# Designing a Minibinder for a Nocardiopsis Methyltransferase

The starting design is a helical minibinder of 90 residues, modelled with its first two helices lying against a methyltransferase from Nocardiopsis.

Target sequence: MSTDPALFTRMYERSPDPWDFRDRWYERRKRGLTLAALPEERYGSAFEAGCSIGLLTRGLAARCSRILSMDSAPGAVAQARRELSGLDHVRVVRGRVPEDWPEGTFDLVVLSEVLYYFDNTELRGVLDRTLSSSAPGATVIAVHWRHEAAEHVRTGDDVHRILDGTPWLSRTCRHIEDGFLLEAFTVGHLGTARGEAP

Starting binder sequence: VSFDDDVAEFREMMEEAREIRRQLRRGELSPENRRLGALGVRMLLEEMRSVRKTLEWFRDLGQSNEAKEAAYEEVSAMIEEGEAILRELT

Co-folded model of the target and the binder:
Amino acid sequence: MSTDPALFTRMYERSPDPWDFRDRWYERRKRGLTLAALPEERYGSAFEAGCSIGLLTRGLAARCSRILSMDSAPGAVAQARRELSGLDHVRVVRGRVPEDWPEGTFDLVVLSEVLYYFDNTELRGVLDRTLSSSAPGATVIAVHWRHEAAEHVRTGDDVHRILDGTPWLSRTCRHIEDGFLLEAFTVGHLGTARGEAP
Amino acid sequence: VSFDDDVAEFREMMEEAREIRRQLRRGELSPENRRLGALGVRMLLEEMRSVRKTLEWFRDLGQSNEAKEAAYEEVSAMIEEGEAILRELT
Repeated sequence: MSTDPALFTRMYERSPDPWDFRDRWYERRKRGLTLAALPEERYGSAFEAGCSIGLLTRGLAARCSRILSMDSAPGAVAQARRELSGLDHVRVVRGRVPEDWPEGTFDLVVLSEVLYYFDNTELRGVLDRTLSSSAPGATVIAVHWRHEAAEHVRTGDDVHRILDGTPWLSRTCRHIEDGFLLEAFTVGHLGTARGEAP
Repeated sequence: VSFDDDVAEFREMMEEAREIRRQLRRGELSPENRRLGALGVRMLLEEMRSVRKTLEWFRDLGQSNEAKEAAYEEVSAMIEEGEAILRELT
């Protein structure tokens, strides 16, 4: 036979999973822990920054009335769109935070494996957008690889130290393993329950 | 958020889907390549439908614009054509 159809080849090449995110026990377990750490059974509207190929997104979708998921990598977005195609309440966009942070209000913000790419200015921008787009009492969940990598500006430990020091985040769960840190927070405009933030 | 890059990629992939249909009509597709072509068109349709749903979401929130509406129209037309191609392949 001659070569495979160009369209088929293109579609397969746009969806690599070189680290076996789908099947590796480590990745499946990390997704399960992330979902279990969410304190509410149901959320109204969620934003996921850095959805990769959509595997965590699928689990989140079962817990949300709506979810908007974003990633800057074109191949990841293509695969997430196909992975999630049967779920009418899931939307996938190509974009980069903080620049493309969506308008609207969310009661769940997911920051999975994304924050160690940002310098101090960009990270402050992401945190500002998280606060301004969070409903009172919203959940923020953050999950990060802990060790150095050539592509990372900072470690996951440094990221979570910054999150732990953020006054409007009240931690509800912390899970620490050799490979990753997982923290869930409630967004607390609480210092201003009847007034302005300190 | 812009969909211009998504739409440009879909145009290219639609040209490849049209070539599959031309090969089918010329009797130049093996049974295996007919199957693989159909898989490719299904995957393209899944991506285009996802973008259309997302464009609808922006519209429902009052966050659409002229560029997004143009993308919606073009993606919708490509979906209809892709569905017709898939019907011929299967």

The binder covers a nonpolar patch on the target formed by Pro5, Leu7, Phe8 and Met11. Its acidic side chains pair with the target's Arg10, Arg14, Arg81, Arg82 and Arg94, while its second helix runs on to the target's strands at Leu68 and Arg91.

All structures here are computed, and each substitution's effect is inferred from the modelled interface, not measured. Every candidate is built from the incumbent, the best design so far, and compared with it. Substitutions always refer to the binder.

## 1. Positions 13, 17 and 33

Problem: What does M13D/A17Y/N33L do across the first two helices?

Solution: Predicted affinity holds about level, so the starting design remains the incumbent. Binder Met13 lies against target Leu7, Arg10, Met11 and Arg14, whereas aspartate makes only a salt bridge to Arg10. Binder Tyr17 grazes target Met11, and binder Leu33 trades a hydrogen bond to the backbone of target Thr3 for contact with Phe8. Gains and losses may cancel.

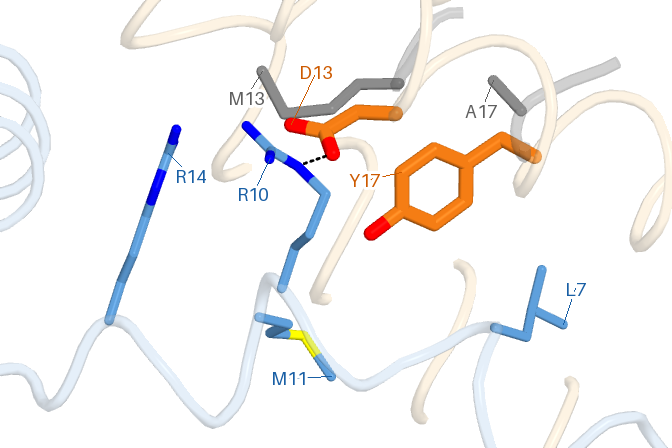
M13D and A17Y beside target Leu7, Arg10, Met11 and Arg14, with old side chains gray, new ones orange and target residues blue. Throughout, dashed lines are the polar contacts of just the one model drawn; the text follows the consensus of the predictions, so the two can differ.

## 2. Positions 13 and 33

Problem: How does M13L/N33D fare at two of the same sites?

Solution: Predicted affinity rises, and this candidate becomes the incumbent. Binder Leu13 keeps all of methionine's partners, and being less flexible it may cost less to hold in place. Binder Asp33 stays against target Pro5 but gives up the Thr3 hydrogen bond. The contacts show no obvious gain, and neither substitution can be credited alone.

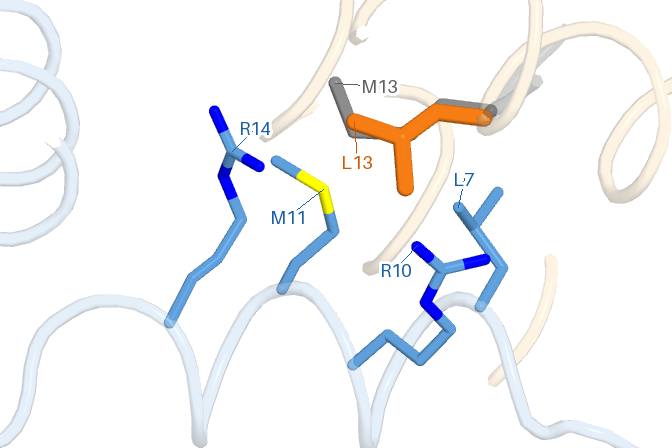
M13L among target Leu7, Arg10, Met11 and Arg14.

## 3. Positions 16 and 51

Problem: What follows from E16M/V51W, with one substitution in each interface helix?

Solution: Predicted affinity falls sharply, and the candidate is dropped. No reliable bound arrangement emerges, so explanations rest on the incumbent. Methionine cannot replace the salt bridge from binder Glu16 to target Arg10, and tryptophan may be too large where binder Val51 meets target Arg81.

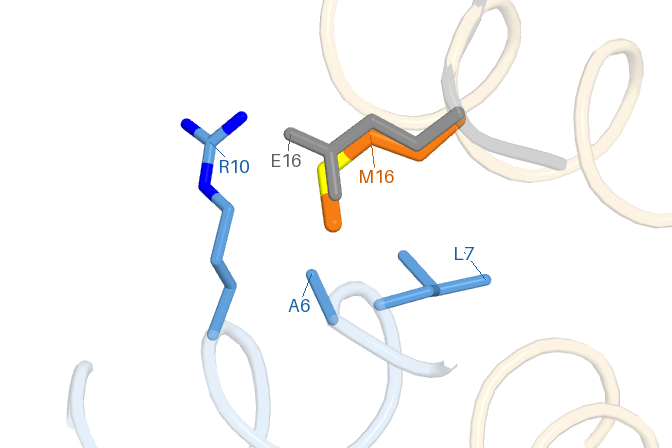
E16M, laid onto the incumbent's pose, near target Ala6, Leu7 and Arg10.

## 4. Positions 9, 10 and 36

Problem: What is the effect of E9D/F10Y in the first helix with L36E in the second?

Solution: Predicted affinity rises, and all three substitutions carry forward. Binder Phe10 has no steady partner, but tyrosine's added hydroxyl allows a hydrogen bond to target Arg81. The shorter binder Asp9 keeps its salt bridge to target Arg94 and loses the one to Arg14. Binder Glu36 still touches target Phe8, though no longer Pro5. The new hydrogen bond is a plausible contributor, but it is not tested alone.

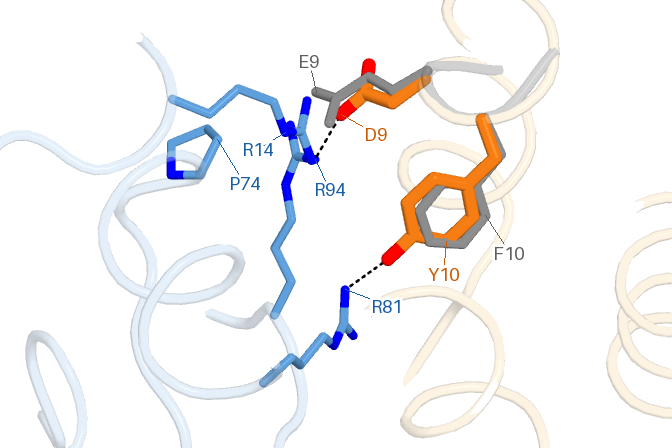
E9D and F10Y with target Arg14, Arg81 and Arg94.

## 5. Positions 16 and 46

Problem: What happens when E16A/E46D shortens two glutamates?

Solution: Predicted affinity falls, leaving the incumbent in place. Binder Ala16 still touches target Leu7 but cannot pair with Arg10. In the second helix, binder Asp46 loses glutamate's faint contact with target Arg82 and Ser85. The hydrogen bond from binder Tyr10 also disappears, and new contacts on the target's strands apparently fail to compensate.

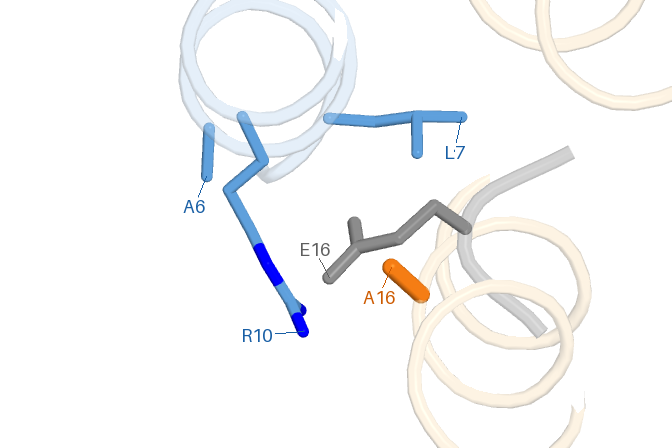
E16A beside target Ala6, Leu7 and Arg10.

## 6. Positions 10, 13 and 47

Problem: How does the interface respond to Y10R/L13A/E47W?

Solution: A steep fall in predicted affinity rules this candidate out. The complex cannot be modelled with confidence. In the incumbent, binder Glu47 bridges target Arg14 and Arg82 from the second helix, which tryptophan cannot do. Alanine at 13 removes nonpolar bulk, and arginine at 10 would put a positive charge near target Arg81. Any of these could be responsible.

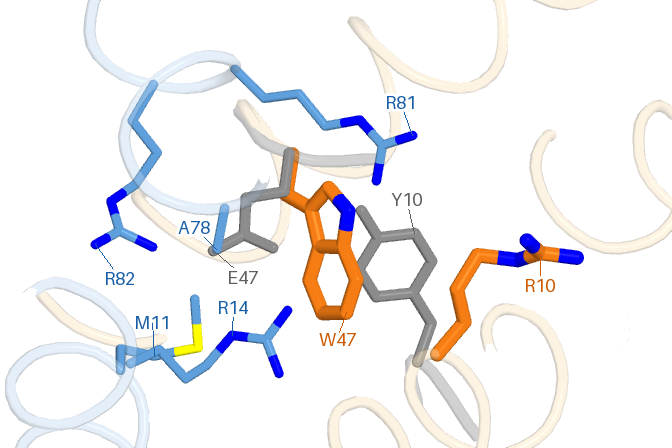
E47W and Y10R, laid onto the incumbent's pose, near target Met11, Arg14, Arg81 and Arg82.

## 7. Positions 23 and 47

Problem: Q23E/E47A adds an acid to the first helix and removes one from the second, but to what effect?

Solution: Predicted affinity falls, and neither substitution is kept. Binder Glu23 turns a glancing contact with target Thr3 into a hydrogen bond. Binder Ala47, however, loses both salt bridges and its contacts with target Met11 and Ala78. A carboxylate between two arginines is probably worth more than a hydrogen bond at the edge.

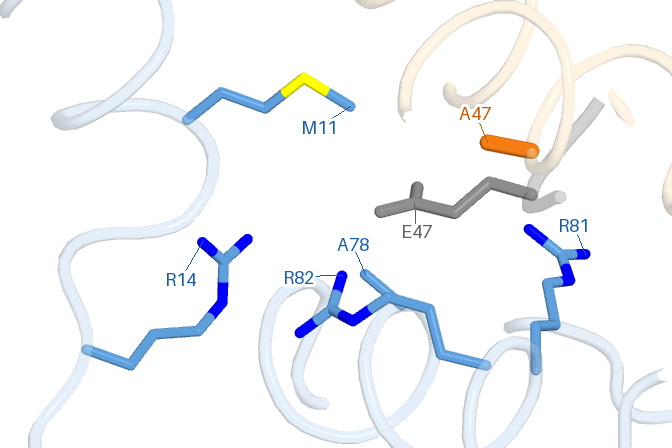
E47A facing target Met11, Arg14, Ala78, Arg81 and Arg82.

## 8. Positions 12 and 23

Problem: What comes of E12Q/Q23E, which moves a charge along the first helix?

Solution: The incumbent stays, because predicted affinity falls. Neutral Gln12 on the binder loses the salt bridge to target Arg10, and this time binder Glu23 finds no steady partner. The binder's net charge is unchanged, suggesting that the placement of a charge matters.

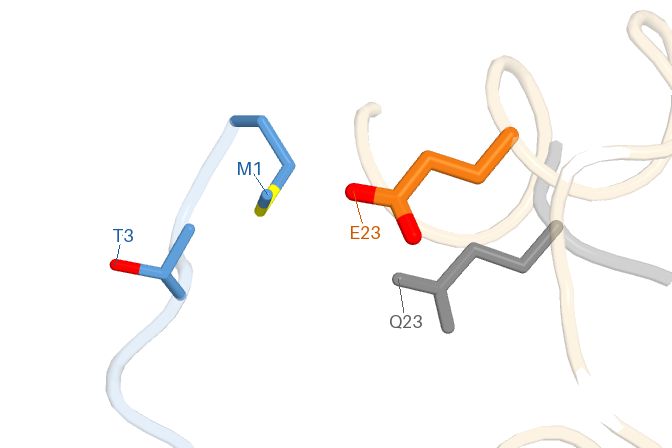
Q23E near target Met1 and Thr3.

## 9. Positions 9, 17 and 23

Problem: How does D9Y/A17M/Q23H perform, all within the first helix?

Solution: Predicted affinity falls a long way, and the candidate is discarded. Binder Tyr9 replaces the salt bridge to target Arg94 with a hydrogen bond to Arg14. Binder Met17 reaches target Met11, while binder His23 only brushes Thr3 and Leu7 of the target. Meanwhile, binder Leu13 loses target Leu7 and Arg14, hinting that the added bulk shifts the helix.

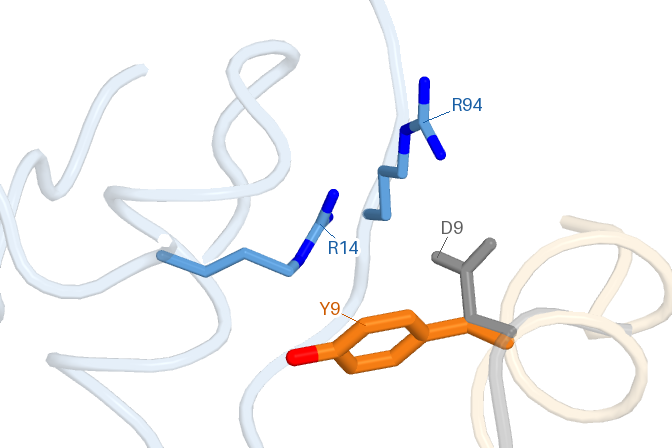
D9Y with target Arg14 and Arg94.

## 10. Positions 41, 48 and 84

Problem: What does V41L/M48L in the second helix do together with A84E in the third?

Solution: Predicted affinity rises, making this candidate the incumbent. Binder Leu41 touches target Leu7, as valine does, and its extra carbon may improve the nonpolar fit. Binder positions 48 and 84 have no steady target contact before or after, so any effect is probably indirect. Binder Lys53 gains a hydrogen bond to the backbone of target Leu87, but the contacts leave the cause unsettled.

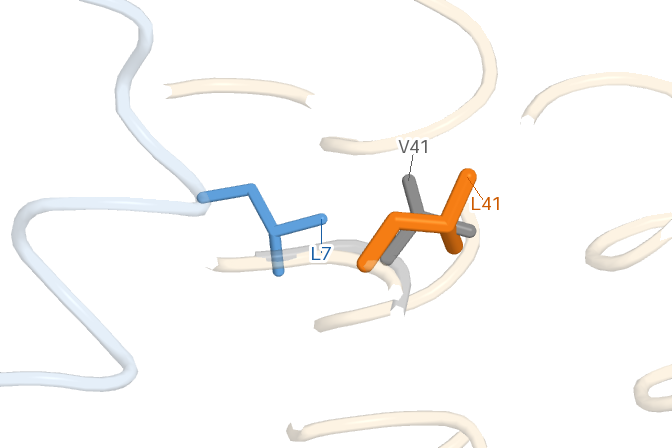
V41L beside target Leu7.

## 11. Positions 41, 46 and 58

Problem: What results from L41W/E46R/F58I along the second helix?

Solution: Predicted affinity falls heavily, so the incumbent stands. With no dependable model of the complex, the reasons are conjecture. Tryptophan at 41 may crowd target Leu7, arginine at 46 brings positive charge near target Arg82, and isoleucine may not reach target Val93 as binder Phe58 does.

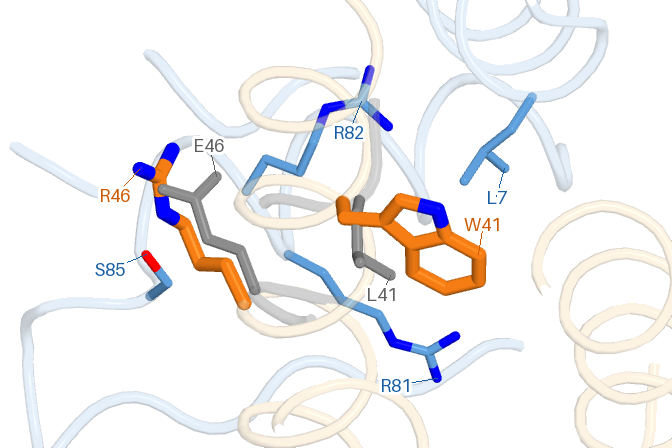
E46R and L41W, laid onto the incumbent's pose, near target Leu7, Arg81, Arg82 and Ser85.

## 12. Positions 1, 40 and 53

Problem: How does V1N at the amino terminus fare with G40Y/K53H in the second helix?

Solution: The fall in predicted affinity is large, and nothing carries forward. The binder's placement becomes uncertain. In the incumbent, binder Val1 touches target Val93, and binder Gly40 sits close to target Leu7, Phe8 and Met11, perhaps with little room for a ring. Histidine may also lack the reach that lets binder Lys53 bond to the backbone of target Leu87.

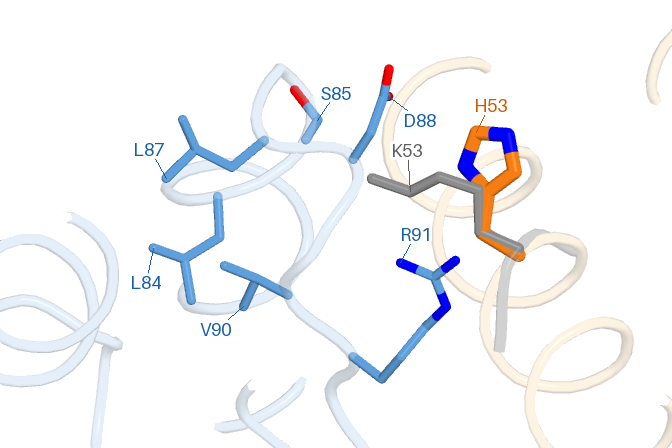
K53H, laid onto the incumbent's pose, near target Ser85, Leu87 and Arg91.

## 13. Positions 17, 36 and 63

Problem: What does A17L/E36I in the helices do alongside Q63R in a loop?

Solution: Predicted affinity falls, and the incumbent is retained. Binder Leu17 reaches target Phe8, binder Ile36 shifts from that residue to target Thr9, and binder Arg63 forms a salt bridge with target Glu103. Yet binder Leu13, Glu16 and Ile20 lose contacts with target Arg14, Arg10 and Leu7, respectively. The new contacts seem to come at the expense of the first helix's fit.

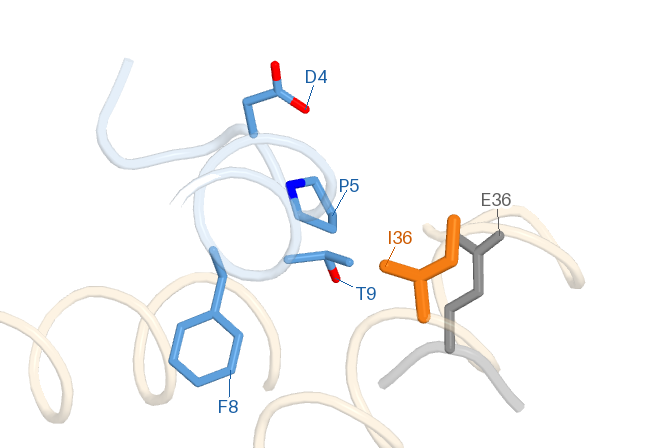
E36I near target Asp4, Pro5, Phe8 and Thr9.

## 14. Positions 3 and 46

Problem: What happens with F3L in the opening loop and E46M in the second helix?

Solution: Predicted affinity falls markedly, and the candidate is set aside. Binder Leu3 loses phenylalanine's light contact with target Arg81 and Val93. Binder Met46 touches target Arg82 as well as Ser85, but carries no charge to complement the arginine. Binder Val1 and Leu13 also lose contacts, so the disturbance appears to spread beyond the substituted sites.

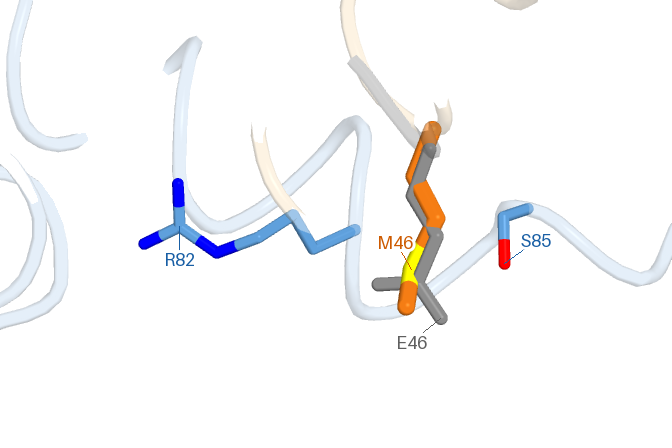
E46M beside target Arg82 and Ser85.

## 15. Positions 40, 43 and 58

Problem: How does G40Y/M43Y/F58L work out in the second helix?

Solution: Predicted affinity falls far below the incumbent's. Binder Tyr40 rests against target Leu7 and Met11, binder Tyr43 keeps methionine's contacts with target Met11 and Arg82, and binder Leu58 loses target Val93. In the first helix, binder Glu12 loses its salt bridge to target Arg10, and binder Leu13 loses target Arg10 and Met11. The two rings may be pushing that helix away.

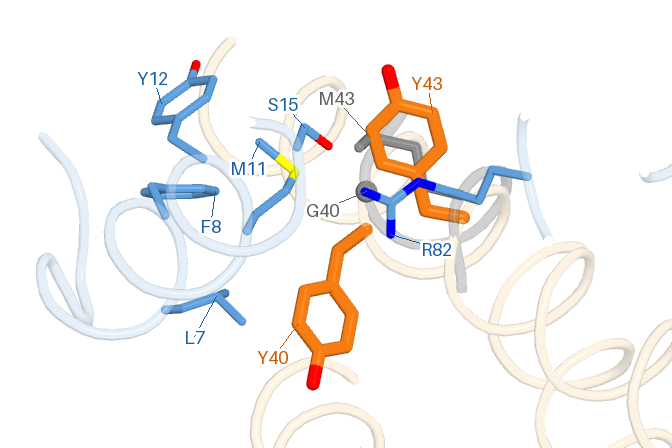
M43Y and G40Y among target Leu7, Phe8, Met11 and Arg82.

## The Resulting Design

Candidate 10 is the best design, carrying E9D/F10Y/M13L/N33D/L36E/V41L/M48L/A84E. Its predicted affinity is far above that of the start, and its interface is modelled with confidence.

Final binder sequence: VSFDDDVADYRELMEEAREIRRQLRRGELSPEDRREGALGLRMLLEELRSVRKTLEWFRDLGQSNEAKEAAYEEVSAMIEEGEEILRELT

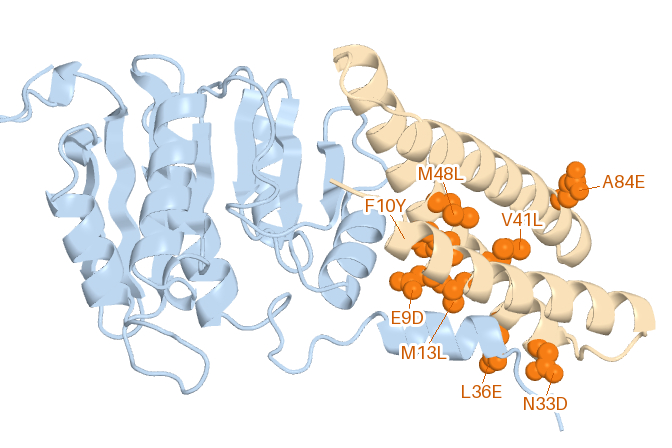
The final complex, with the target pale blue, the binder pale orange and side chains that differ from the start shown as orange spheres.

## What the Target Wants

The predictions favor medium-sized nonpolar side chains around the target's Leu7, Phe8 and Met11, supplied by binder Leu13, Ile20, Leu39, Leu41, Met43 and Leu44. They also favor acids facing the target's arginines: binder Asp6 and Asp9 at Arg94, Glu12 and Glu16 at Arg10, and Glu47 between Arg14 and Arg82. Binder Tyr10 adds a hydrogen bond to target Arg81, while binder Val1, Lys53, Trp57 and Phe58 cover the target's strands.

The predictions argue against removing those acids, replacing binder Glu46 or Phe58, or placing large rings at binder positions 40, 41, 43 and 51. Because substitutions are tested only in groups, each preference remains an inference. Overall, modelled affinity gains from modest changes that preserve the fit of both helices, and tends to suffer when new contacts displace established ones.